# A helical minibinder against a Lactobacillus DUF3037 protein

The target, a DUF3037 domain-containing protein from Lactobacillus (possibly a single domain of it): MQKVKIYYSVLQYVPSEIRQERLNVGIAFHVPNLQIAKFVYTNDINRLATFDKEWGEEFYAITMQALAEDISSKSTSQEDELLIVESDEYLKAKTEYLANEFQFRDVAILVSDKENIEADIARLAQVFL

The starting binder, 86 residues long: GRGGRPLNREEWTAEMIRIVVRFLRARSRAYAEWVRRVRENARRRRGEARIREITREHFRVLAGIYRQLEEDQRDAEERLRRGEQQ

In silico complex, binder last:
């Protein structure tokens, strides 16, 4: 079967750099071969509130919805060039946003069979979220 | 002063999402343009000093994008404050 790369980056909630505690809350995916880009995130409000009693629910919701809208939408912009390049550059362009409390990890790669792409994306989301 | 129209909480939430999406897209475009320019420089065999110049210009563009985000967020917060006064 044809092997394809799934590029991905986990988003972490980091309420304090000094305490160095992190909670995985989202994950961005890019599959250049199929021109797939998407961002998924947790709606487990209780996990977030337990992790940080001072978390901003509205700020979280706004940030997650904006990331999902930006990453998961199709575009005819200049960034379309990066969408099809087999490299981590598309996700780098999309994940360099740092609002102190939200930090994307370095882009990683999972090699997958073309027929397994959706299953592997779902599995990654399940593992990290 | 002339601020934008007062906002209720629901309108403010929608406006903040739009503001953040605009910011993310502007930053993505700036990154894509920077990558394109660096690649063009390599194809034309231009030196390291030219790449440093291109990169300095990129960071100036980013600084402007971040300033615009801060201004937009500040404006939206003020509009919410006025809307909550009823």
């Amino acid at each position: 079967m044809q092997k394809v790369k799934i590029y991905y980056s986990v988003l972490q909630y980091v309420p304090s750099e000094i305490r160095q505690e992190r909670l995985n809350v989202g994950i961005a995916f890019h599959v250049p071969n199929l021109q797939i880009a998407k961002f998924v995130y947790t709606n487990d409000i209780n996990r977030l509130a337990t992790f940080d009693k001072e978390w901003g629910e509205e700020f979280y919701a706004i940030t997650m919805q904006a990331l999902a809208e930006d990453i998961s939408s199709k575009s005819t912009s200049q960034e379309d060039e990066l969408l099809i390049v087999e490299s981590d550059e598309y996700l780098k362009a999309k994940t360099e946003y740092l609002a102190n409390e939200f930090q994307f990890r370095d882009v990683a790669i999972l090699v997958s069979d073309k027929e397994n792409i959706e299953a592997d994306i779902a599995r990654l989301a399940q593992v990290f979220l | 002063g002339r601020g934008g129209r007062p906002l209720n909480r629901e309108e403010w939430t929608a406006e903040m999402i739009r503001i953040v999406v605009r910011f993310l897209r502007a930053r993505s475009r700036a990154y894509a343009e920077w990558v394109r320019r660096v690649r063009e420089n390599a194809r034309r065999r231009r030196g390291e000093a030219r790449i440093r110049e291109i990169t300095r210009e990129h960071f100036r563009v980013l600084a402007g994008i971040y300033r615009q985000l801060e201004e937009d967020q500040r404006d939206a917060e003020e509009r919410l404050r006025r809307g909550e006064q009823q």

The site was largely helical and was met by the binder's first helix. At one end, binder R9 formed a salt bridge with target E58, while W12, M16 and I17 gathered around target I62. In the middle, binder V20, V21 and L24 covered target A66, and R25 paired with target D70. Farther along, binder R27, S28 and Y31 addressed the target stretch from K92 to Y97, A32 rested on target L82, and R39 paired with target E89.

Nothing was tested at the bench: all structures and all effects on binding came from a model. Each candidate was made from, and compared with, the best design so far, called the reference.

## The side chain over target K92 and A93

The Y31T candidate showed much poorer predicted binding. Binder Y31 had laid its ring against target K92 and A93, and with threonine there the model found no reliable arrangement of the complex. A short, branched side chain probably could not cover the same surface, and threonine is also less comfortable in a helix.

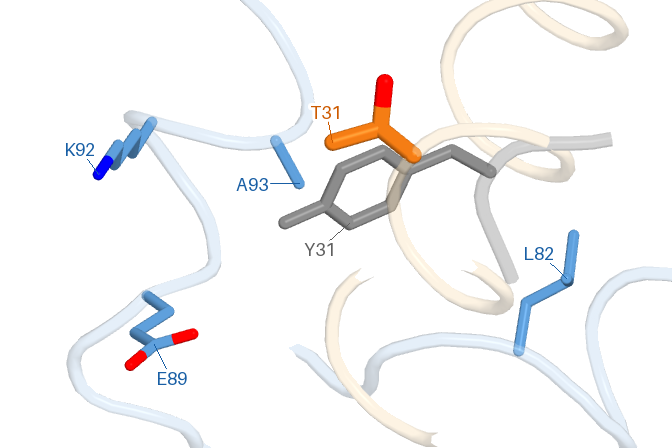
Y31T beside target L82, E89, K92 and A93, with the old side chain in gray, the new one in orange and target residues in blue. Only one of the repeated predictions is pictured each time, with dashes for its possible hydrogen bonds; the text goes by what most predictions agree on, which may be fewer bonds.

Y31F in the binder was expected to lower affinity sharply. Phenylalanine kept the ring that had lain on target K92 and A93, yet the docking became uncertain. The missing hydroxyl may have mattered, but no hydrogen bond from it had been seen, so the contacts did not explain the loss. The starting design remained the reference.

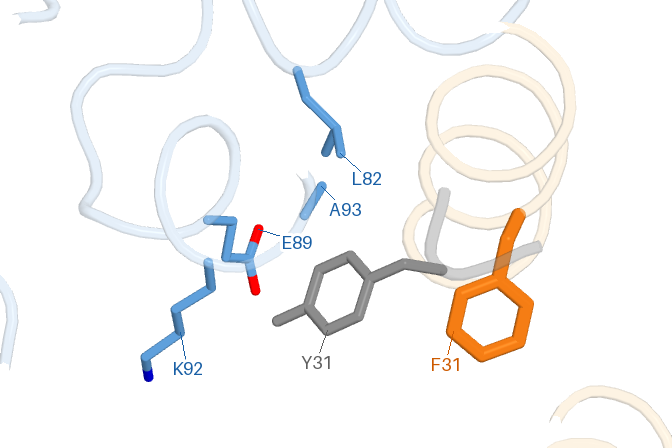
Y31F, overlaid on the reference pose, near target L82, E89, K92 and A93.

## The nonpolar face around target I62 and A66

Candidate I17M, modelled against the target, gave a large loss in affinity. Binder I17 had packed on target I62, Q65 and A66, whereas the methionine version could not be placed with confidence. Methionine is also nonpolar, but longer, unbranched and more flexible, which suggested that the patch depended on shape as well as hydrophobicity.

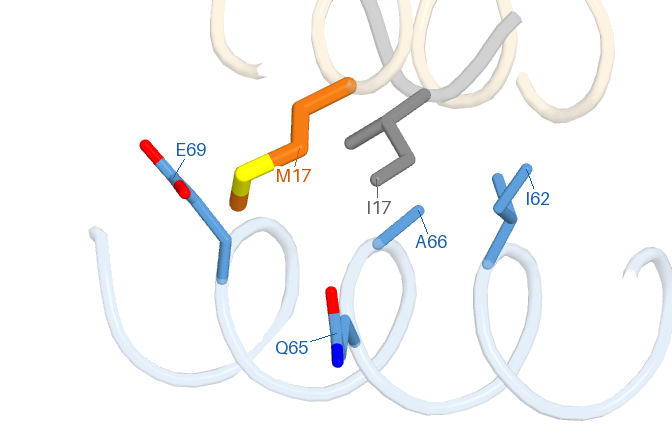
I17M beside target I62, Q65, A66 and E69.

With I17Q, F23Y and Y66T together, binding dropped steeply in the model. No dependable complex emerged. Glutamine put a polar amide where isoleucine had covered target I62 and A66. Binder F23 had only grazed target Y97, and binder Y66, in the second helix, had made no lasting target contact. The change at 17 was a plausible cause, though the three effects could not be separated.

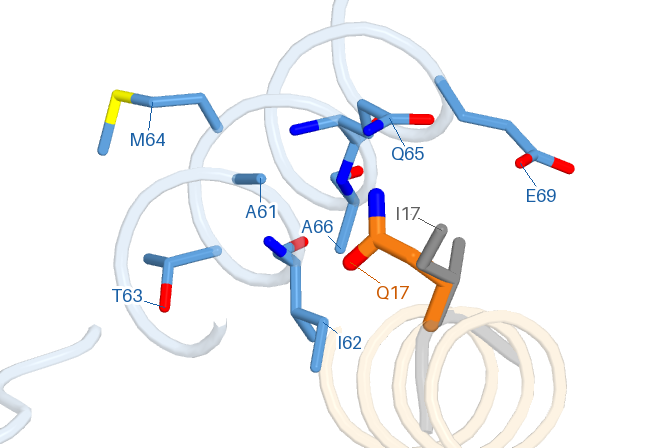
I17Q, overlaid on the reference pose, near target I62, Q65, A66 and E69.

Modelling suggested that, upon L24Q, the binder lost much of its affinity. Binder L24 had sat among target A66, L67, D70 and Y97, touching both the central helix and a neighbouring loop. Glutamine left the binding mode unresolved, perhaps because an amide is costly to bury in mostly nonpolar surroundings.

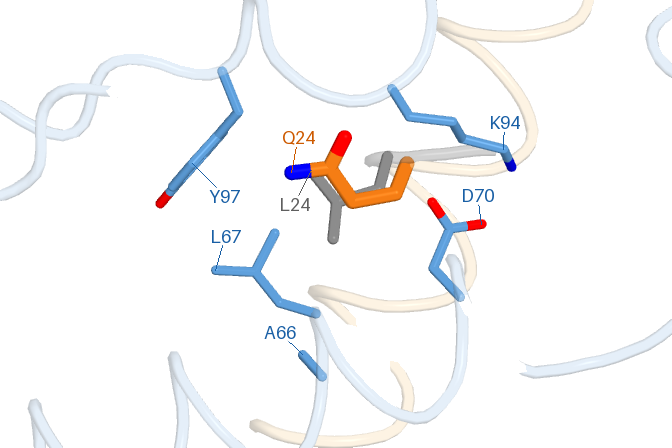
L24Q, overlaid on the reference pose, among target A66, L67, D70 and Y97.

The I17K candidate showed far weaker computed binding. Lysine might in principle have reached nearby target E69, but no credible pose replaced the packing of isoleucine on target I62, Q65 and A66. Like methionine and glutamine, it lacked isoleucine's compact, branched shape, and it brought a charge as well.

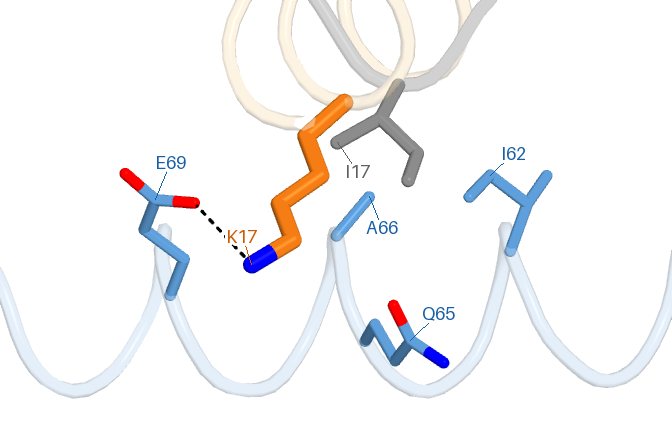
I17K beside target I62, Q65, A66 and E69.

The combination of V20Y, F23R and E33M was expected to lower affinity greatly. Binder V20 had fitted against target A66, F23 had brushed target Y97, and E33 had no persistent partner on the target. The candidate did not settle on the site. A tyrosine may have been too bulky for the close approach to an alanine, but the other edits could have contributed.

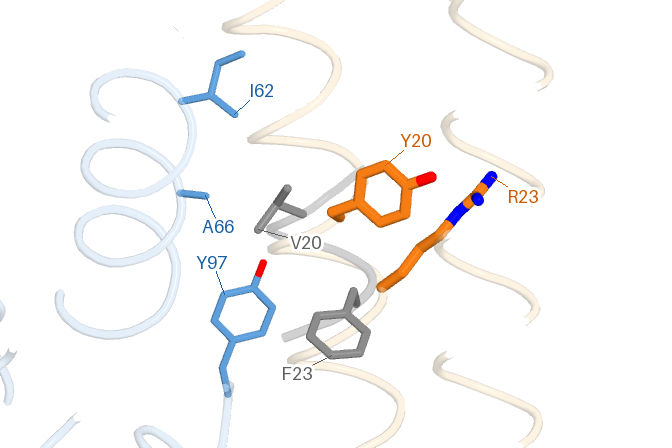
V20Y and F23R, overlaid on the reference pose, near target I62, A66 and Y97.

Candidate L24V came out with a large predicted loss in affinity. Leucine's contacts with target A66, L67, D70 and Y97 gave way to an uncertain pose. Valine is nonpolar but shorter and branched next to the backbone, so it probably fell short of the surface that leucine had reached.

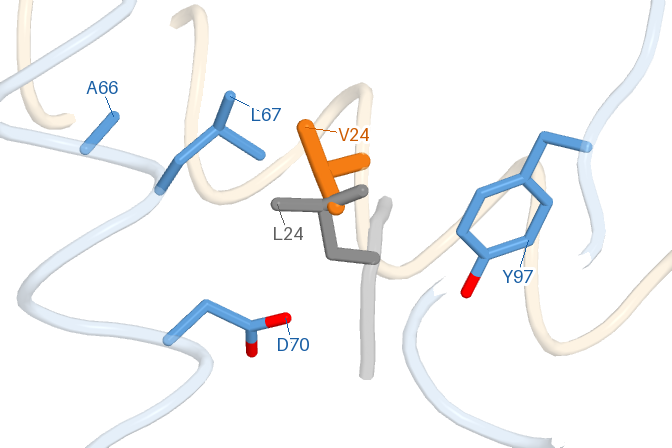
L24V beside target A66, L67, D70 and Y97.

When V21K, F23V and L24I were tried together, modelled binding fell heavily. The complex was again poorly defined. Lysine replaced a binder valine that had packed on target A66 and E69, position 23 lost the ring that had skimmed target Y97, and isoleucine moved the branch point of the side chain facing target L67. No single edit could be blamed, and the starting design was still the reference.

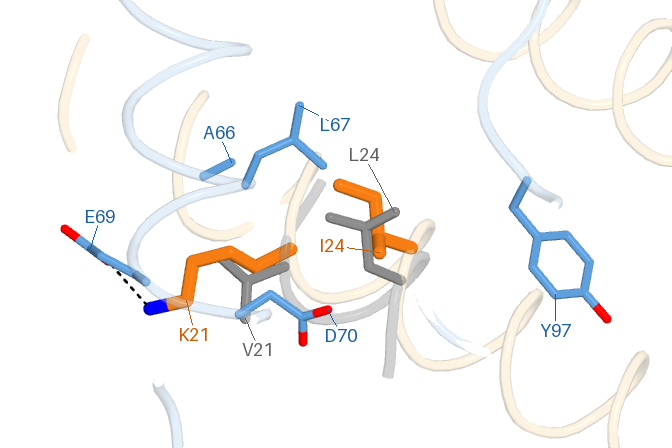
L24I and V21K near target A66, L67, E69, D70 and Y97.

## The second helix and the target's acidic loops

Modelling suggested that, upon F59R, the binder gained affinity. Position 59, in the second helix, made no sustained target contact as either phenylalanine or arginine. The new contacts arose on the first helix, where binder R29 formed a salt bridge with target E79 and A32 packed on target D80. The effect was presumably indirect, through a shift in the binder's fold or an added positive charge facing an acidic target. F59R was carried forward in the new reference.

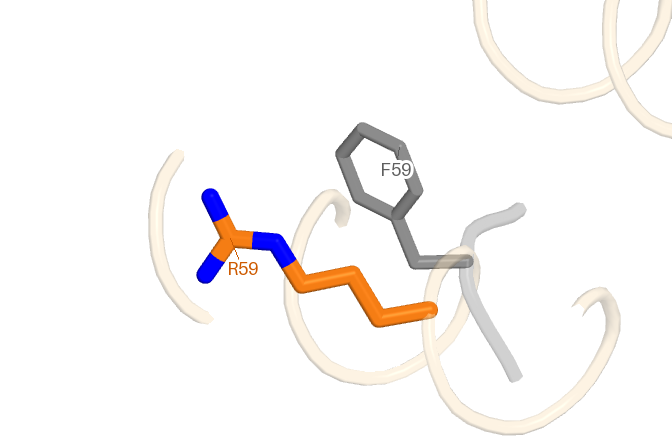
F59R, with no target residue close enough to be drawn.

The Y31K candidate showed much poorer binding in the model. In the reference, binder Y31 packed on target K92, A93, E96 and Y97, and lysine traded this for a salt bridge with E96. Binder R27 also lost its contact with target L98, R29 its bridge to E79, and A32 its contact with D80. An exposed ion pair seemed a poor substitute for tyrosine's broad packing, and the edit was dropped.

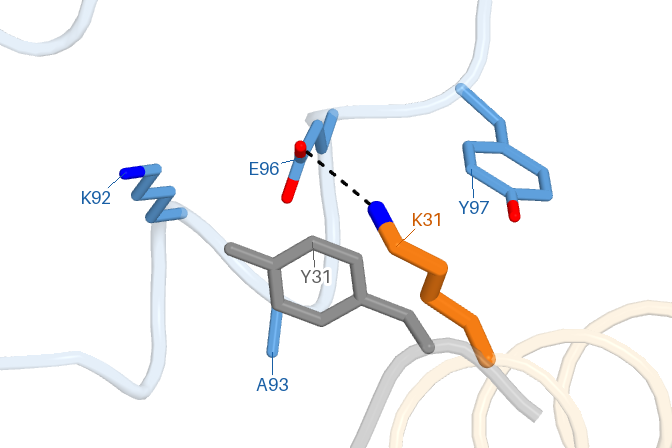
Y31K beside target K92, A93, E96 and Y97.

## The flanks of the first helix and the binder's loop

T13F, R27K and E53R together were expected to lower affinity severely. Binder T13 had only just reached target I62, and R27 had hydrogen-bonded to the backbone of target E96 while packing on Y97 and L98. Binder E53, in the second helix, had no steady contact across the interface. The candidate yielded no trustworthy pose, leaving the responsible edit unidentified.

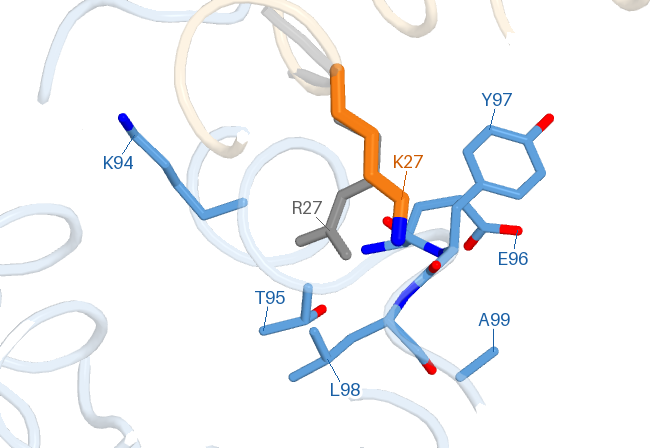
R27K, overlaid on the reference pose, near target K94, E96, Y97 and L98.

Candidate R45P, modelled against the target, gave essentially no change in affinity. Neither arginine nor proline at this binder loop position engaged the target, and loops often accommodate proline more easily than helices do. The edit was not retained.

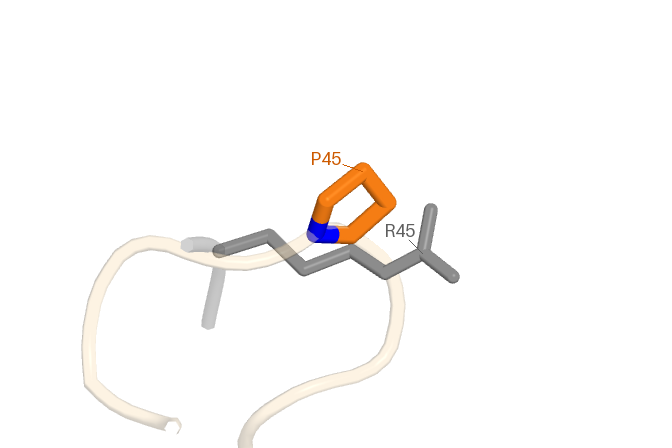
R45P, with the earlier binder overlaid on the new pose and no target residue near enough to draw.

With T13F, R27K and E33R, predicted binding rose. Binder F13 packed on target A61, I62 and Q65, extending the nonpolar face where threonine had scarcely made contact. K27 kept the hydrogen bond to the backbone of target E96 and the packing on Y97, gave up L98, and added a bond to the backbone of K94. R33 lightly touched target D80, where glutamate had made no steady contact. All three edits entered the new reference.

This candidate differed from the earlier one carrying T13F and R27K only in having E33R instead of E53R. The shared pair therefore did not guarantee a gain. Removing a negative charge near target D80 may have helped, reversing the charge at 53 may have hurt, or both.

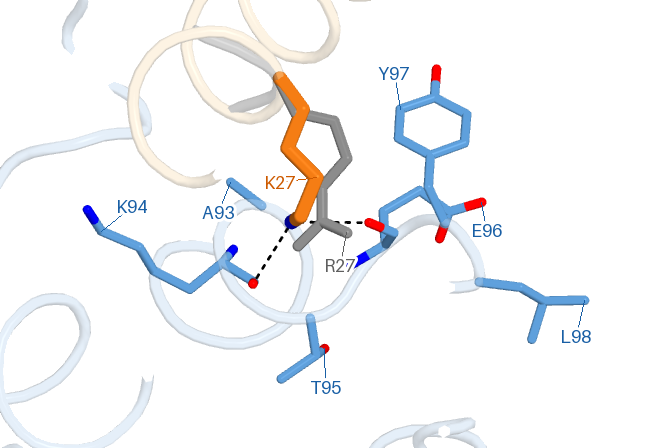
R27K beside target A93, K94, E96, Y97 and L98.

## Packing and polar contacts along the first helix

Modelling suggested that, upon A32G, the binder lost a great deal of affinity. Binder A32 had nestled against target D80, L82 and L83, whereas glycine held no stable contact. Removing the methyl group probably left a gap against the leucines, and glycine may also have loosened the helix.

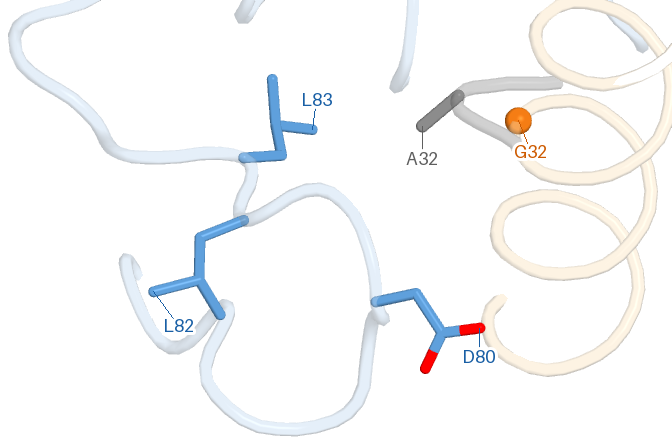
A32G beside target D80, L82 and L83.

The L24Y candidate showed far poorer predicted binding. Like leucine, tyrosine packed on target A66 and L67, but it exchanged D70 for L98. Binder K27 lost its hydrogen bonds to the backbone of target K94 and E96, and R29 lost its packing on target L83. The larger ring apparently fitted only by unsettling neighbouring contacts.

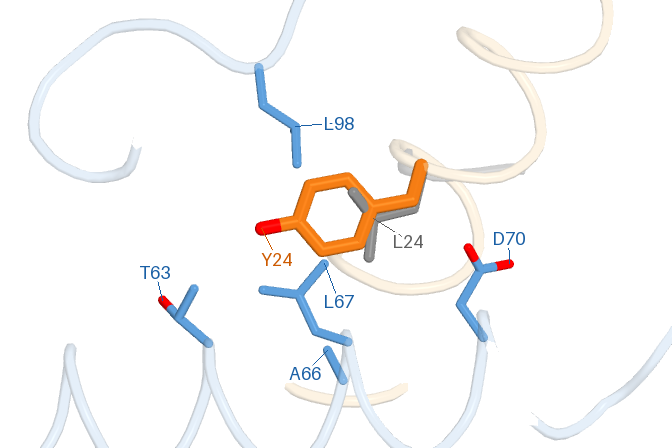
L24Y among target T63, A66, L67, D70 and L98.

K27W in the binder was expected to lower affinity drastically. Lysine had bonded to the backbone of target K94 and E96 and leaned on Y97, while tryptophan produced no convincing complex. Arginine and lysine had both reached that backbone with a flexible chain and a charged donor at the tip, which a bulky indole was unlikely to imitate.

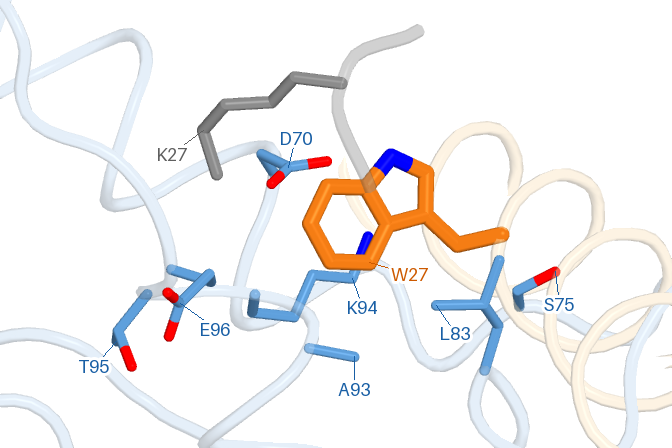
K27W, overlaid on the reference pose, near target A93, K94, T95 and E96.

Candidate R9K, I17E and R39S gave a large computed loss in affinity. Its position on the target was uncertain. The edits altered binder R9, which had paired with target E58, and removed R39, the partner of target E89. They also put a negative charge where I17 had packed on target I62, Q65 and A66. That change echoed the earlier losses at 17, but its share could not be isolated, and the reference stood.

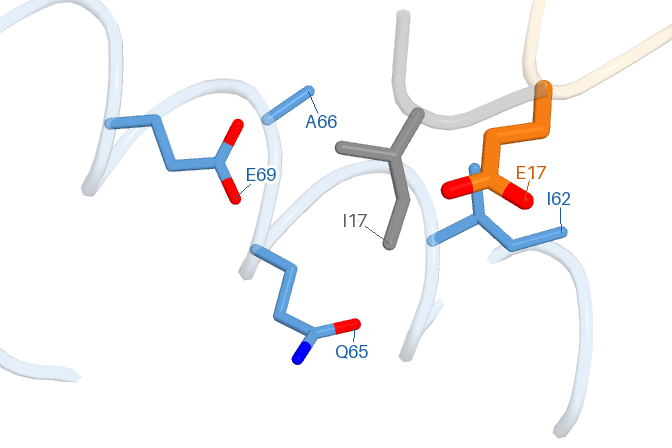
I17E beside target I62, Q65, A66 and E69.

## The interface as a whole

The best design carried T13F, R27K, E33R and F59R. It was predicted to bind far better than the start, with a confidently modelled interface.

Its sequence: GRGGRPLNREEWFAEMIRIVVRFLRAKSRAYARWVRRVRENARRRRGEARIREITREHRRVLAGIYRQLEEDQRDAEERLRRGEQQ

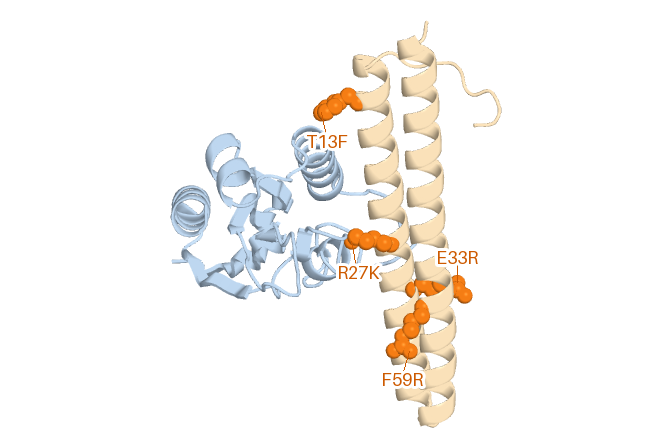
The final complex, with the target in pale blue, the binder in pale orange and the side chains that differ from the start as orange spheres.

The predictions favored a helix with a closely fitted nonpolar face over target I62, A66 and L67. Binder I17 and L24 were central, supported by W12, F13, M16, V20 and V21. Farther along, they favored tyrosine at binder position 31 over target K92, A93, E96 and Y97, alanine at 32 against target L82 and L83, and a flexible cationic donor at 27 for the target backbone near E96.

Around this packing, the favored design set binder R9, R25, R36 and R39 against target E58, D70, D80 and E89, respectively, though none of these pairs was tested alone. Binder H58 and L62, from the second helix, also met target Y97. Arginine at 59 was favored without any steady contact of its own.

The changes to avoid, by these predictions, were polar or reshaped side chains at 17 and 24, any of the tested replacements for Y31, tryptophan at 27 and glycine at 32. Even the conservative edits I17M, L24V and Y31F were predicted to cost heavily, so matching the general chemistry of a contact was not enough for this target.